# Substitutions in a nanobody modelled against spheroidene monooxygenase

The starting design was a nanobody (VHH) that sat against spheroidene monooxygenase from Nannocystis, using all three CDR loops and part of its framework. All structures and binding outcomes here were predictions, with no affinity measurements behind them.

Target: MPDAPALRWVHRPPPGAPITTVTVLRFPPGQRLWAFQQMGRARAPLAATPGLSFWRLCGSGGGLGFSARPDLSRYALVATWSSEHVLEDFFARSALFAAYRARAREAWTVALLTVRGRGSWGGTCPFGPGLSDLPQGLPVVAITRARLRLRGFFHFWARVPAINRRLVRAPGLRVALGIGELPWIRPVTFSVWDDAASLEQFAWAGSNHQAAARAALARRWFAEDLFFRFAAAGSAGSLDGRDPAFG

Starting design: QVQLQESGGGLVQAGDSLRLSCTTSGSISRFYAVGWFRQAPGEEREFGASIHNSGSTFYADSVKGRFTISRDNAKNTVYLQMNSLKAEDTAVYYCAARKDGFLSGLDAVAYWGQGTQVTVSS

Co-folded model of the target and the binder:
Amino acid sequence: MPDAPALRWVHRPPPGAPITTVTVLRFPPGQRLWAFQQMGRARAPLAATPGLSFWRLCGSGGGLGFSARPDLSRYALVATWSSEHVLEDFFARSALFAAYRARAREAWTVALLTVRGRGSWGGTCPFGPGLSDLPQGLPVVAITRARLRLRGFFHFWARVPAINRRLVRAPGLRVALGIGELPWIRPVTFSVWDDAASLEQFAWAGSNHQAAARAALARRWFAEDLFFRFAAAGSAGSLDGRDPAFG
Amino acid sequence: QVQLQESGGGLVQAGDSLRLSCTTSGSISRFYAVGWFRQAPGEEREFGASIHNSGSTFYADSVKGRFTISRDNAKNTVYLQMNSLKAEDTAVYYCAARKDGFLSGLDAVAYWGQGTQVTVSS
Repeated sequence: MPDAPALRWVHRPPPGAPITTVTVLRFPPGQRLWAFQQMGRARAPLAATPGLSFWRLCGSGGGLGFSARPDLSRYALVATWSSEHVLEDFFARSALFAAYRARAREAWTVALLTVRGRGSWGGTCPFGPGLSDLPQGLPVVAITRARLRLRGFFHFWARVPAINRRLVRAPGLRVALGIGELPWIRPVTFSVWDDAASLEQFAWAGSNHQAAARAALARRWFAEDLFFRFAAAGSAGSLDGRDPAFG
Repeated sequence: QVQLQESGGGLVQAGDSLRLSCTTSGSISRFYAVGWFRQAPGEEREFGASIHNSGSTFYADSVKGRFTISRDNAKNTVYLQMNSLKAEDTAVYYCAARKDGFLSGLDAVAYWGQGTQVTVSS
């Protein structure tokens, strides 16, 4: 039986601080049906997991949000844990996670501490409160999520190619994944950046007056939105042969 | 209507210090973040420093340790203290402000000043 990968911590969370993880799993062709079935079958075990206050199991595609070409080999688990101990116990001893590891070709987990954010995911705030004393040299992670109104669907997806072009050219971007539990109407983006300065450079793009008008229109497109920034505090495993956060 | 006014630019010698100021129309506390960007001739505008409403500050590697960003809420002003200036710091420096706290890929809203020239002779 293979040993579960231990997280390597670069910055240990404060005691009792909630921790968010994103785990990305890639499956060989012979395991892709099993992986898809877990989108339904893993819900009960996750719901029963002690100290797991929030979780979403997501499929993936290329680019920002759900692309026209889904990637059935790749899935993500977004989760918030009540403590470091609870998190490590799950990854070491959960029968559910052991089943995933036995079938996945590759698994990568990044542990995240909240810097700032707003919004909701399924009607609740999924992530812990912002922490004030985080080192400034840690990699930065951004998670965004939208639930689209019907009238916003085509407007949103019409803009995705331009946004993706700007994102993939952004200096300091390490990886960007489009994920989602219902990808076409509930896109989620997950991105890893060298540092806060790189994300600042990307985030400040755009014109002042046209951007304000577009923001007003975009708010009428969304039934729910969420925007959070994190410091990457630890990781395990690899994504496409490397660790985007620390390696 | 947001208006940003930069001041304090000029010509200095390498090794000198200079302080830039950015004054906003109305209360600076309404912004999530205020920052400084710079643009050298023939190059794209690059991030220099920012200060967020939480008090957190962020710097590009090229200026870290030499530049300090700060704010005075009573004067609605953000300062950039630039020490140990180098010829490579020659650029137009722009103040920018944001009301929203994060990119969605769609919703980044920034207000920009007209810029102030800083020239560092060697």

Residues were numbered sequentially along each chain, without an antibody scheme. Binder A33, F37, A96 and R98 surrounded the target's loop residue W204. In CDR2, S50 and H52 hydrogen-bonded to E200 on a target helix, while binder Y32 and N53 bonded to R116 on a target strand. In CDR3, S104 lay against target F227, and L106 against target F156, R159 and I163.

Each mutant was compared with its parent, the best design up to that point.

## 1. N53D and R98I

Combining N53D in CDR2 with R98I in CDR3 lowered computed binding. In the parent, N53 bonded to target R116, and R98 rested on target W204 despite the nearby positive charge of target R229. The mutant could not be placed reliably, so its contacts offered no explanation.

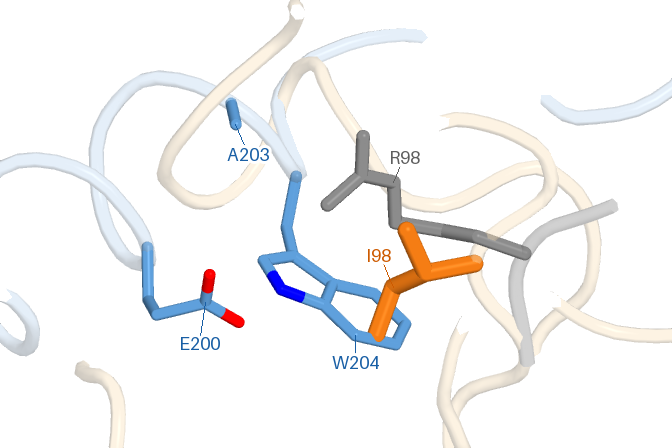
R98I near target E200, A203 and W204, with the mutant overlaid on the parent's pose (old side chain gray, new orange, target residues blue). The close-ups each come from a single predicted structure, whose polar contacts are dashed; a bond that most other predictions lack is treated as absent in the text.

## 2. S54D and F102D

The mutant carrying S54D in CDR2 and F102D in CDR3 ranked better and became the parent. Where serine had only grazed target R116, D54 formed a salt bridge. F102 had made little contact, whereas D102 met target L199 and paired with R229, although near the acidic E200. Complementing the two arginines probably helped, but neither substitution was tested alone.

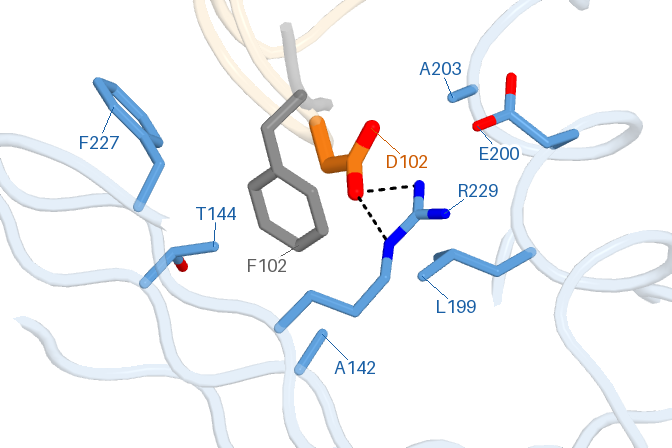
F102D among target L199, E200, F227 and R229.

## 3. G105Y and L106I

With G105Y and L106I in CDR3, the design ranked far worse. G105 had lacked a steady partner, while L106 had leaned on target F156 and I163. No dependable pose emerged. Replacing flexible glycine with a ring, or branching the neighbouring side chain closer to the backbone, may have distorted the loop.

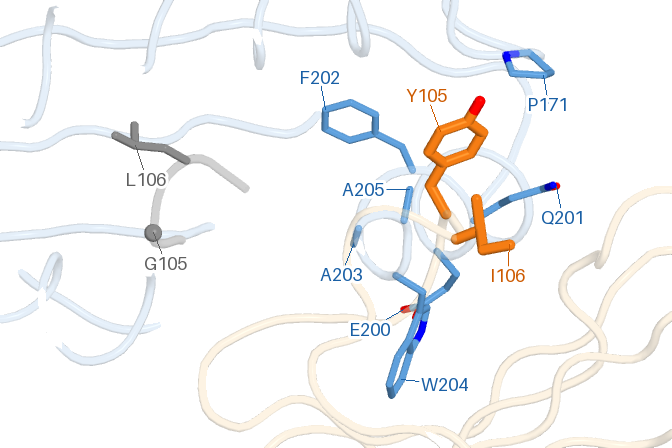
G105Y and L106I overlaid on the parent's pose, near target P171 and E200 through A205.

## 4. G35I and L103F

Computed binding fell sharply after G35I in CDR1 and L103F in CDR3. G35 had just reached target W204, and L103 had rested on T144 in a target strand. Either larger side chain could have crowded the interface, though the mutant's position was too uncertain to tell.

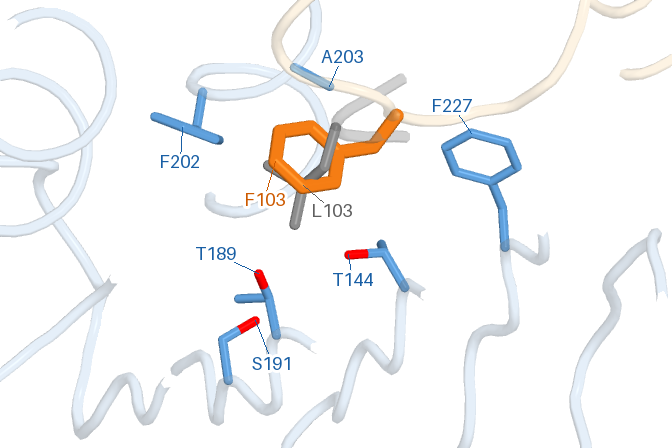
L103F with target T144, F202, A203 and F227.

## 5. L106R and A108N

The CDR3 pair L106R and A108N left the ranking about level, and the parent was retained. R106 exchanged hydrophobic contacts with target F156 and I163 for contact with F222 and a salt bridge to D225. Binder N108 bonded to the backbone of target A203, which alanine had scarcely reached. Gains and losses may have cancelled.

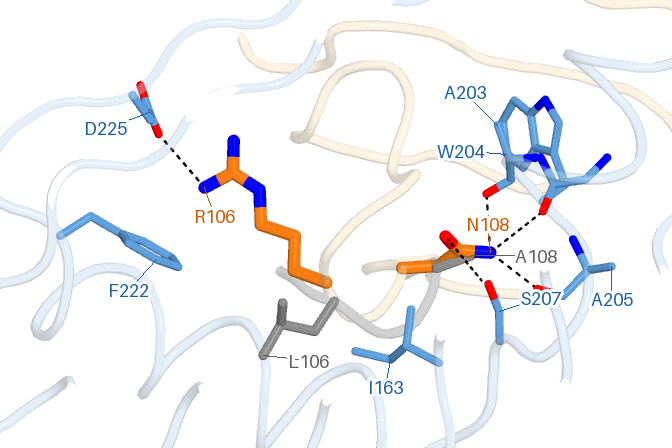
L106R and A108N with target I163, A203, F222 and D225.

## 6. G35Q

On its own, G35Q in CDR1 ranked far worse. No reliable complex was obtained. Because both polar glutamine and, in mutant 4, hydrophobic isoleucine fared badly, the likely problem was size: glycine may have left necessary room beside target W204.

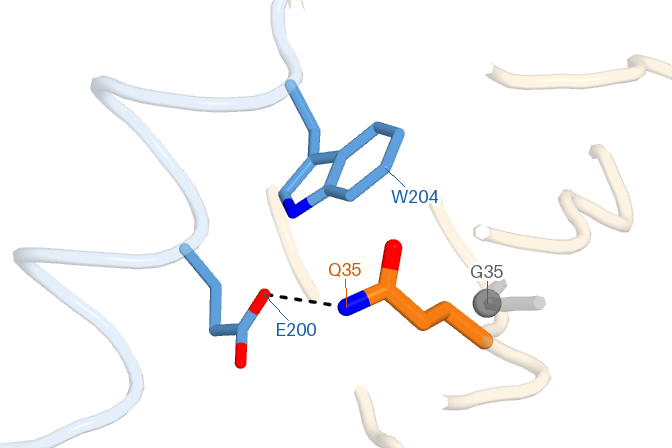
G35Q beside target E200 and W204.

## 7. G101D and A108S

G101D and A108S, both in CDR3, raised computed binding greatly and were carried forward. Two marginal contacts gave way to specific ones: D101 formed a salt bridge with target R229, and S108 hydrogen-bonded to target S207. Nearby, binder D102 gained contact with target F227, and the G105 backbone bonded to target R166. The loop appeared to fit better as a whole, though each substitution's share was unresolved.

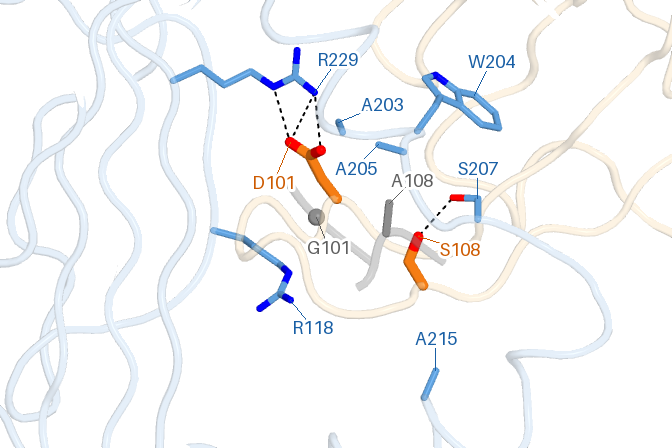
G101D and A108S with target R118, A203, S207 and R229.

## 8. F58W and L106F

Introducing F58W in CDR2 and L106F in CDR3 gave a mutant that ranked worse. W58 kept target A196 but traded E200 for Q136. Binder F106 kept target R159 and I163 but traded F222 for F156. Binder H52 also stopped resting against target E200, so a looser fit around that glutamate was a possible cause.

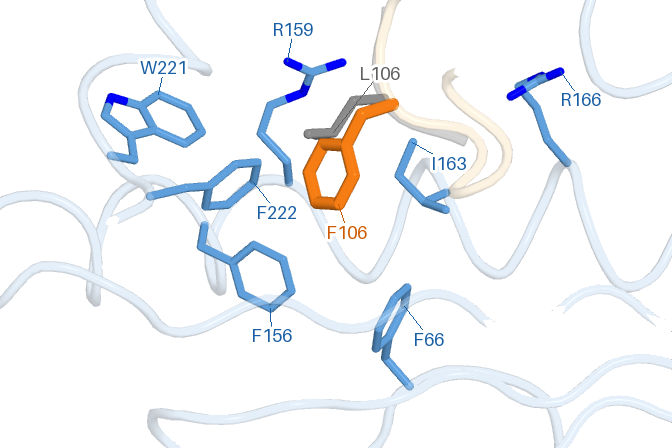
L106F among target F156, R159, I163 and F222.

## 9. Y32R and S104T

Y32R in CDR1, together with S104T in CDR3, sent computed binding steeply down. Tyrosine had lain against target R116, whereas arginine brought a positive charge near target R118, and binder N53 lost its bond to R116. T104 kept target F227 and added F66 and T144. Repulsion from the basic strand was plausible, although the threonine could not be excluded.

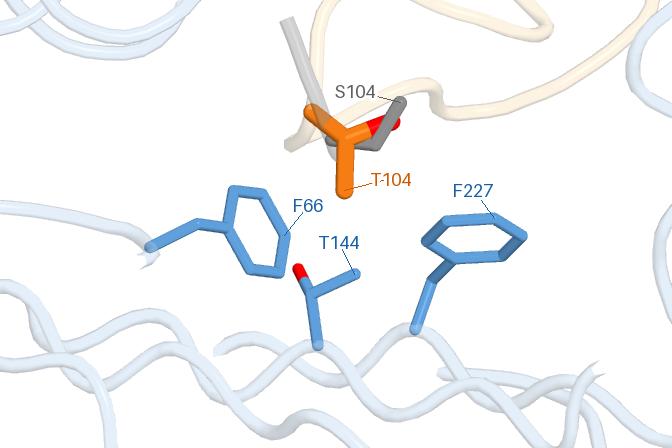
S104T with target F66, T144 and F227.

## 10. F58N and G105E

The mutant with F58N in CDR2 and G105E in CDR3 ranked far worse. N58 added a hydrogen bond to target E200, and E105 paired with target R229 in place of glycine's backbone bond to R166. However, the binder shifted, breaking the bonds from its N53 and D54 to target R116. The new polar contacts apparently did not repay those losses.

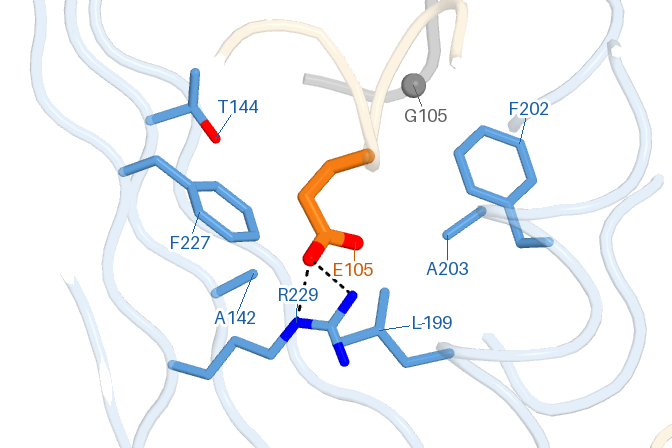
G105E near target T144, F227 and R229, with the parent overlaid on the new pose.

## 11. F58W

Tested alone, F58W reduced computed binding by a large margin. The bigger ring kept target A196 and E200 and added V115, but binder H52 no longer lay against E200, and binder L103 and S104 left target F227. Tryptophan seemed to disturb the wider fit. Mutant 8 had fallen less, suggesting that L106F partly offset the damage there.

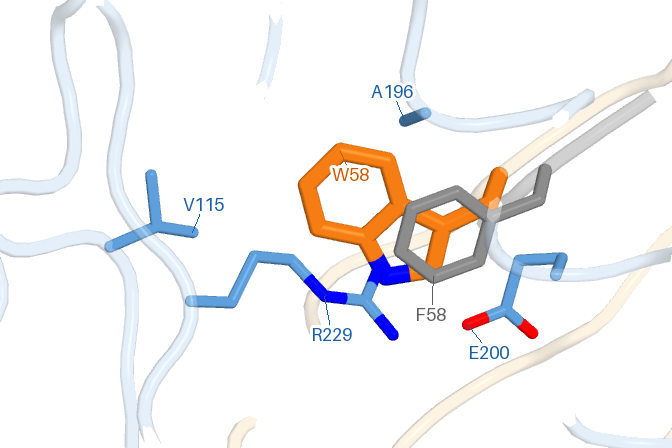
F58W with target V115, A196 and E200.

## 12. R98P and L106F

Pairing R98P with L106F in CDR3 produced a far worse ranking. Proline still touched target W204 but lacked arginine's bond to the A203 backbone. F106 met target F66, F156 and I163, while binder N53 and D54 both released target R116. Given mutants 8 and 11, the backbone-restricting proline was the likelier cause.

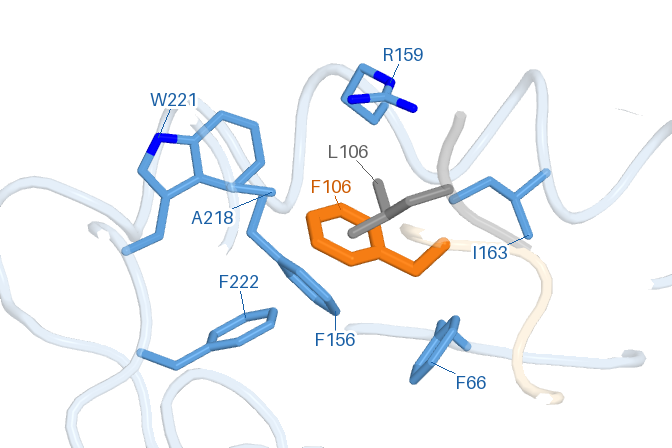
L106F with target F66, F156, R159 and I163.

## 13. S56Y

The single CDR2 substitution S56Y ranked far worse. Serine had had no stable partner, and tyrosine reached target V115 and R116. At the same time, binder Y32 lost its packing against R116, and N53 its hydrogen bond. The added ring probably displaced more useful partners of that arginine.

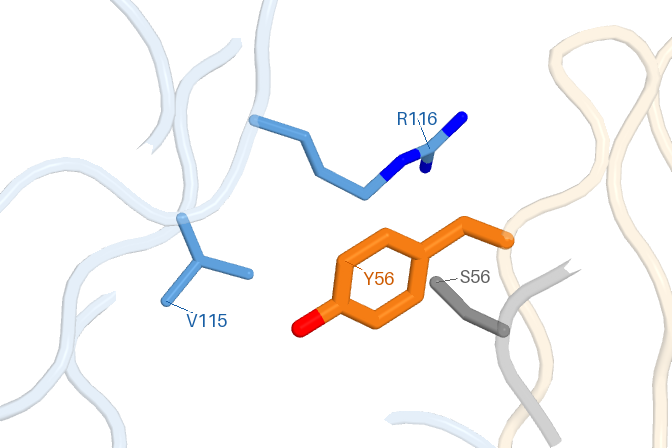
S56Y beside target V115 and R116.

## 14. A33G and D101V

Computed binding went down with A33G in CDR1 and D101V in CDR3. Position 33 only brushed target W204 before and after. V101 gave up the salt bridge to target R229 and, in a shifted pose, touched F227 and made backbone hydrogen bonds with R118 and R219. Losing the charge pair was the more evident explanation.

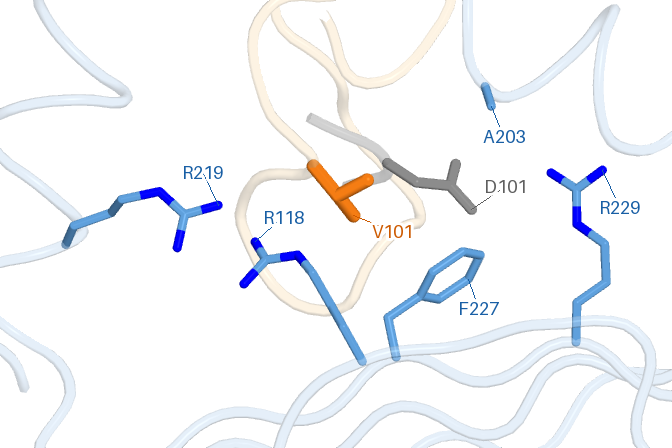
D101V with target R118, R219, F227 and R229.

## 15. Y32D and D101L

A mutant bearing Y32D in CDR1 and D101L in CDR3 ranked worse. D32 lost tyrosine's contact with target R116 and hardly engaged R118. The binder moved, and L101 lay on the target helix at R214, A215 and A218 instead of pairing with R229. Both hydrophobic replacements of D101 thus accompanied a shift and a decline, although neither was isolated.

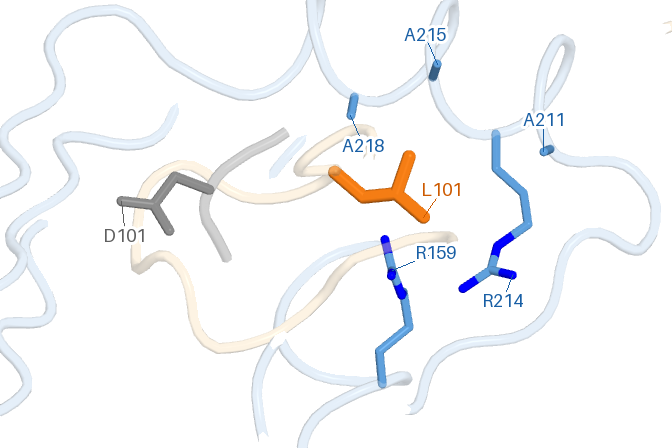
D101L near target R214, A215 and A218, with the parent overlaid on the new pose.

## 16. A96I and G105R

After A96I and G105R in CDR3, computed binding dropped substantially. I96 touched target W204, as alanine had. R105 replaced the backbone bond to target R166 with contact to F222 and a salt bridge to D225, while binder L103 and S104 came away from target F227. Aromatic, acidic and basic replacements of G105 had all ranked far worse, suggesting a need for glycine, though each came with a second substitution.

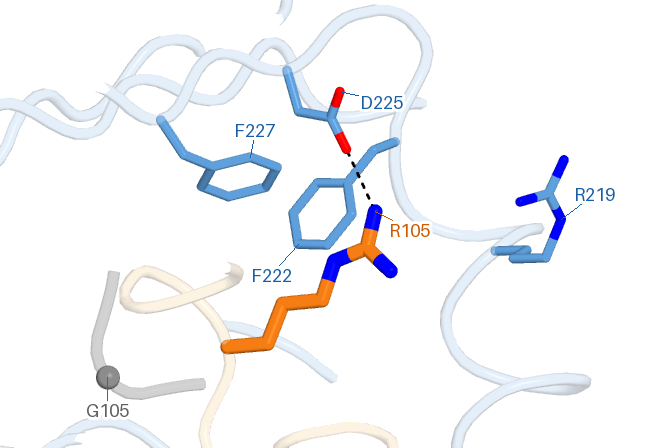
G105R near target F222, D225 and F227, with the parent overlaid on the new pose.

## 17. A110F

A110F in CDR3 ranked better and was kept. Alanine had touched S207 in a target loop, whereas phenylalanine reached the helical A215 and A216. Binder A33 regained target W204 and binder L106 regained target F156, although S108 lost its bond to S207. The two small target alanines probably offered a nonpolar surface that the ring could cover.

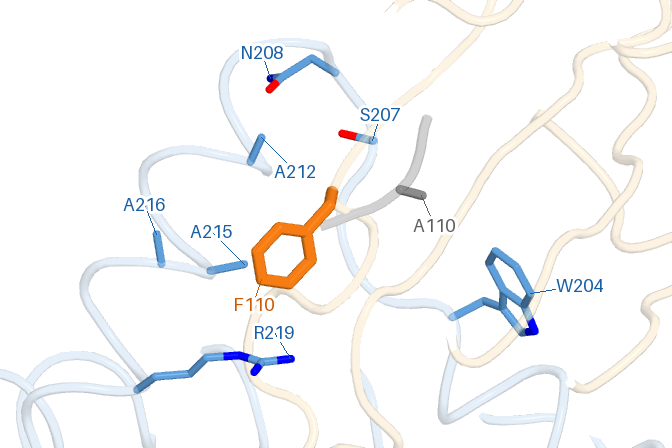
A110F with target S207, A215 and A216.

## The final design and what the target favored

Mutant 17 was the best design overall. It carried S54D, G101D, F102D, A108S and A110F, ranked far better than the start, and had a confidently predicted interface.

Final design: QVQLQESGGGLVQAGDSLRLSCTTSGSISRFYAVGWFRQAPGEEREFGASIHNDGSTFYADSVKGRFTISRDNAKNTVYLQMNSLKAEDTAVYYCAARKDDDLSGLDSVFYWGQGTQVTVSS

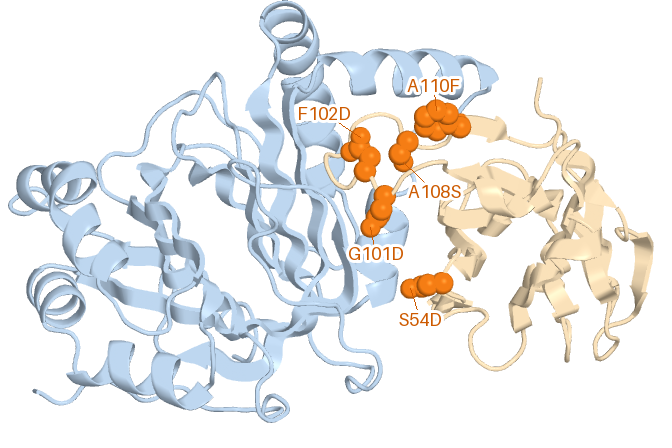
The final complex, with the target pale blue, the binder pale orange and side chains that differ from the start as orange spheres.

The predictions favored acidic side chains facing the target's arginines. Binder D54 paired with target R116, D100 with R118, D101 with R229, and D107 with R159 and R214. Binder D102 ended against target F227, without its earlier salt bridge. Polar groups completed the network: binder Y32 and N53 bonded to target R116, S50 and H52 to E200, and R98 and S108 to the A203 backbone.

They also favored closely fitted nonpolar contacts. Binder A33, F37, F47, A96 and V109 helped enclose target W204, with glycine preferred at nearby position 35. Phenylalanine suited positions 58 and 110, against target helices, and binder L103 and S104 covered target F227. Leucine at 106 fitted the patch around target F156 and I163, although that position seemed more tolerant.

The predictions argued against extra bulk at binder positions 35, 56 and 58. Paired substitutions gave less certain grounds to avoid replacing Y32, R98, D101 or G105. New contacts, even salt bridges, were disfavored when they came at the expense of the existing hold on target R116 or F227.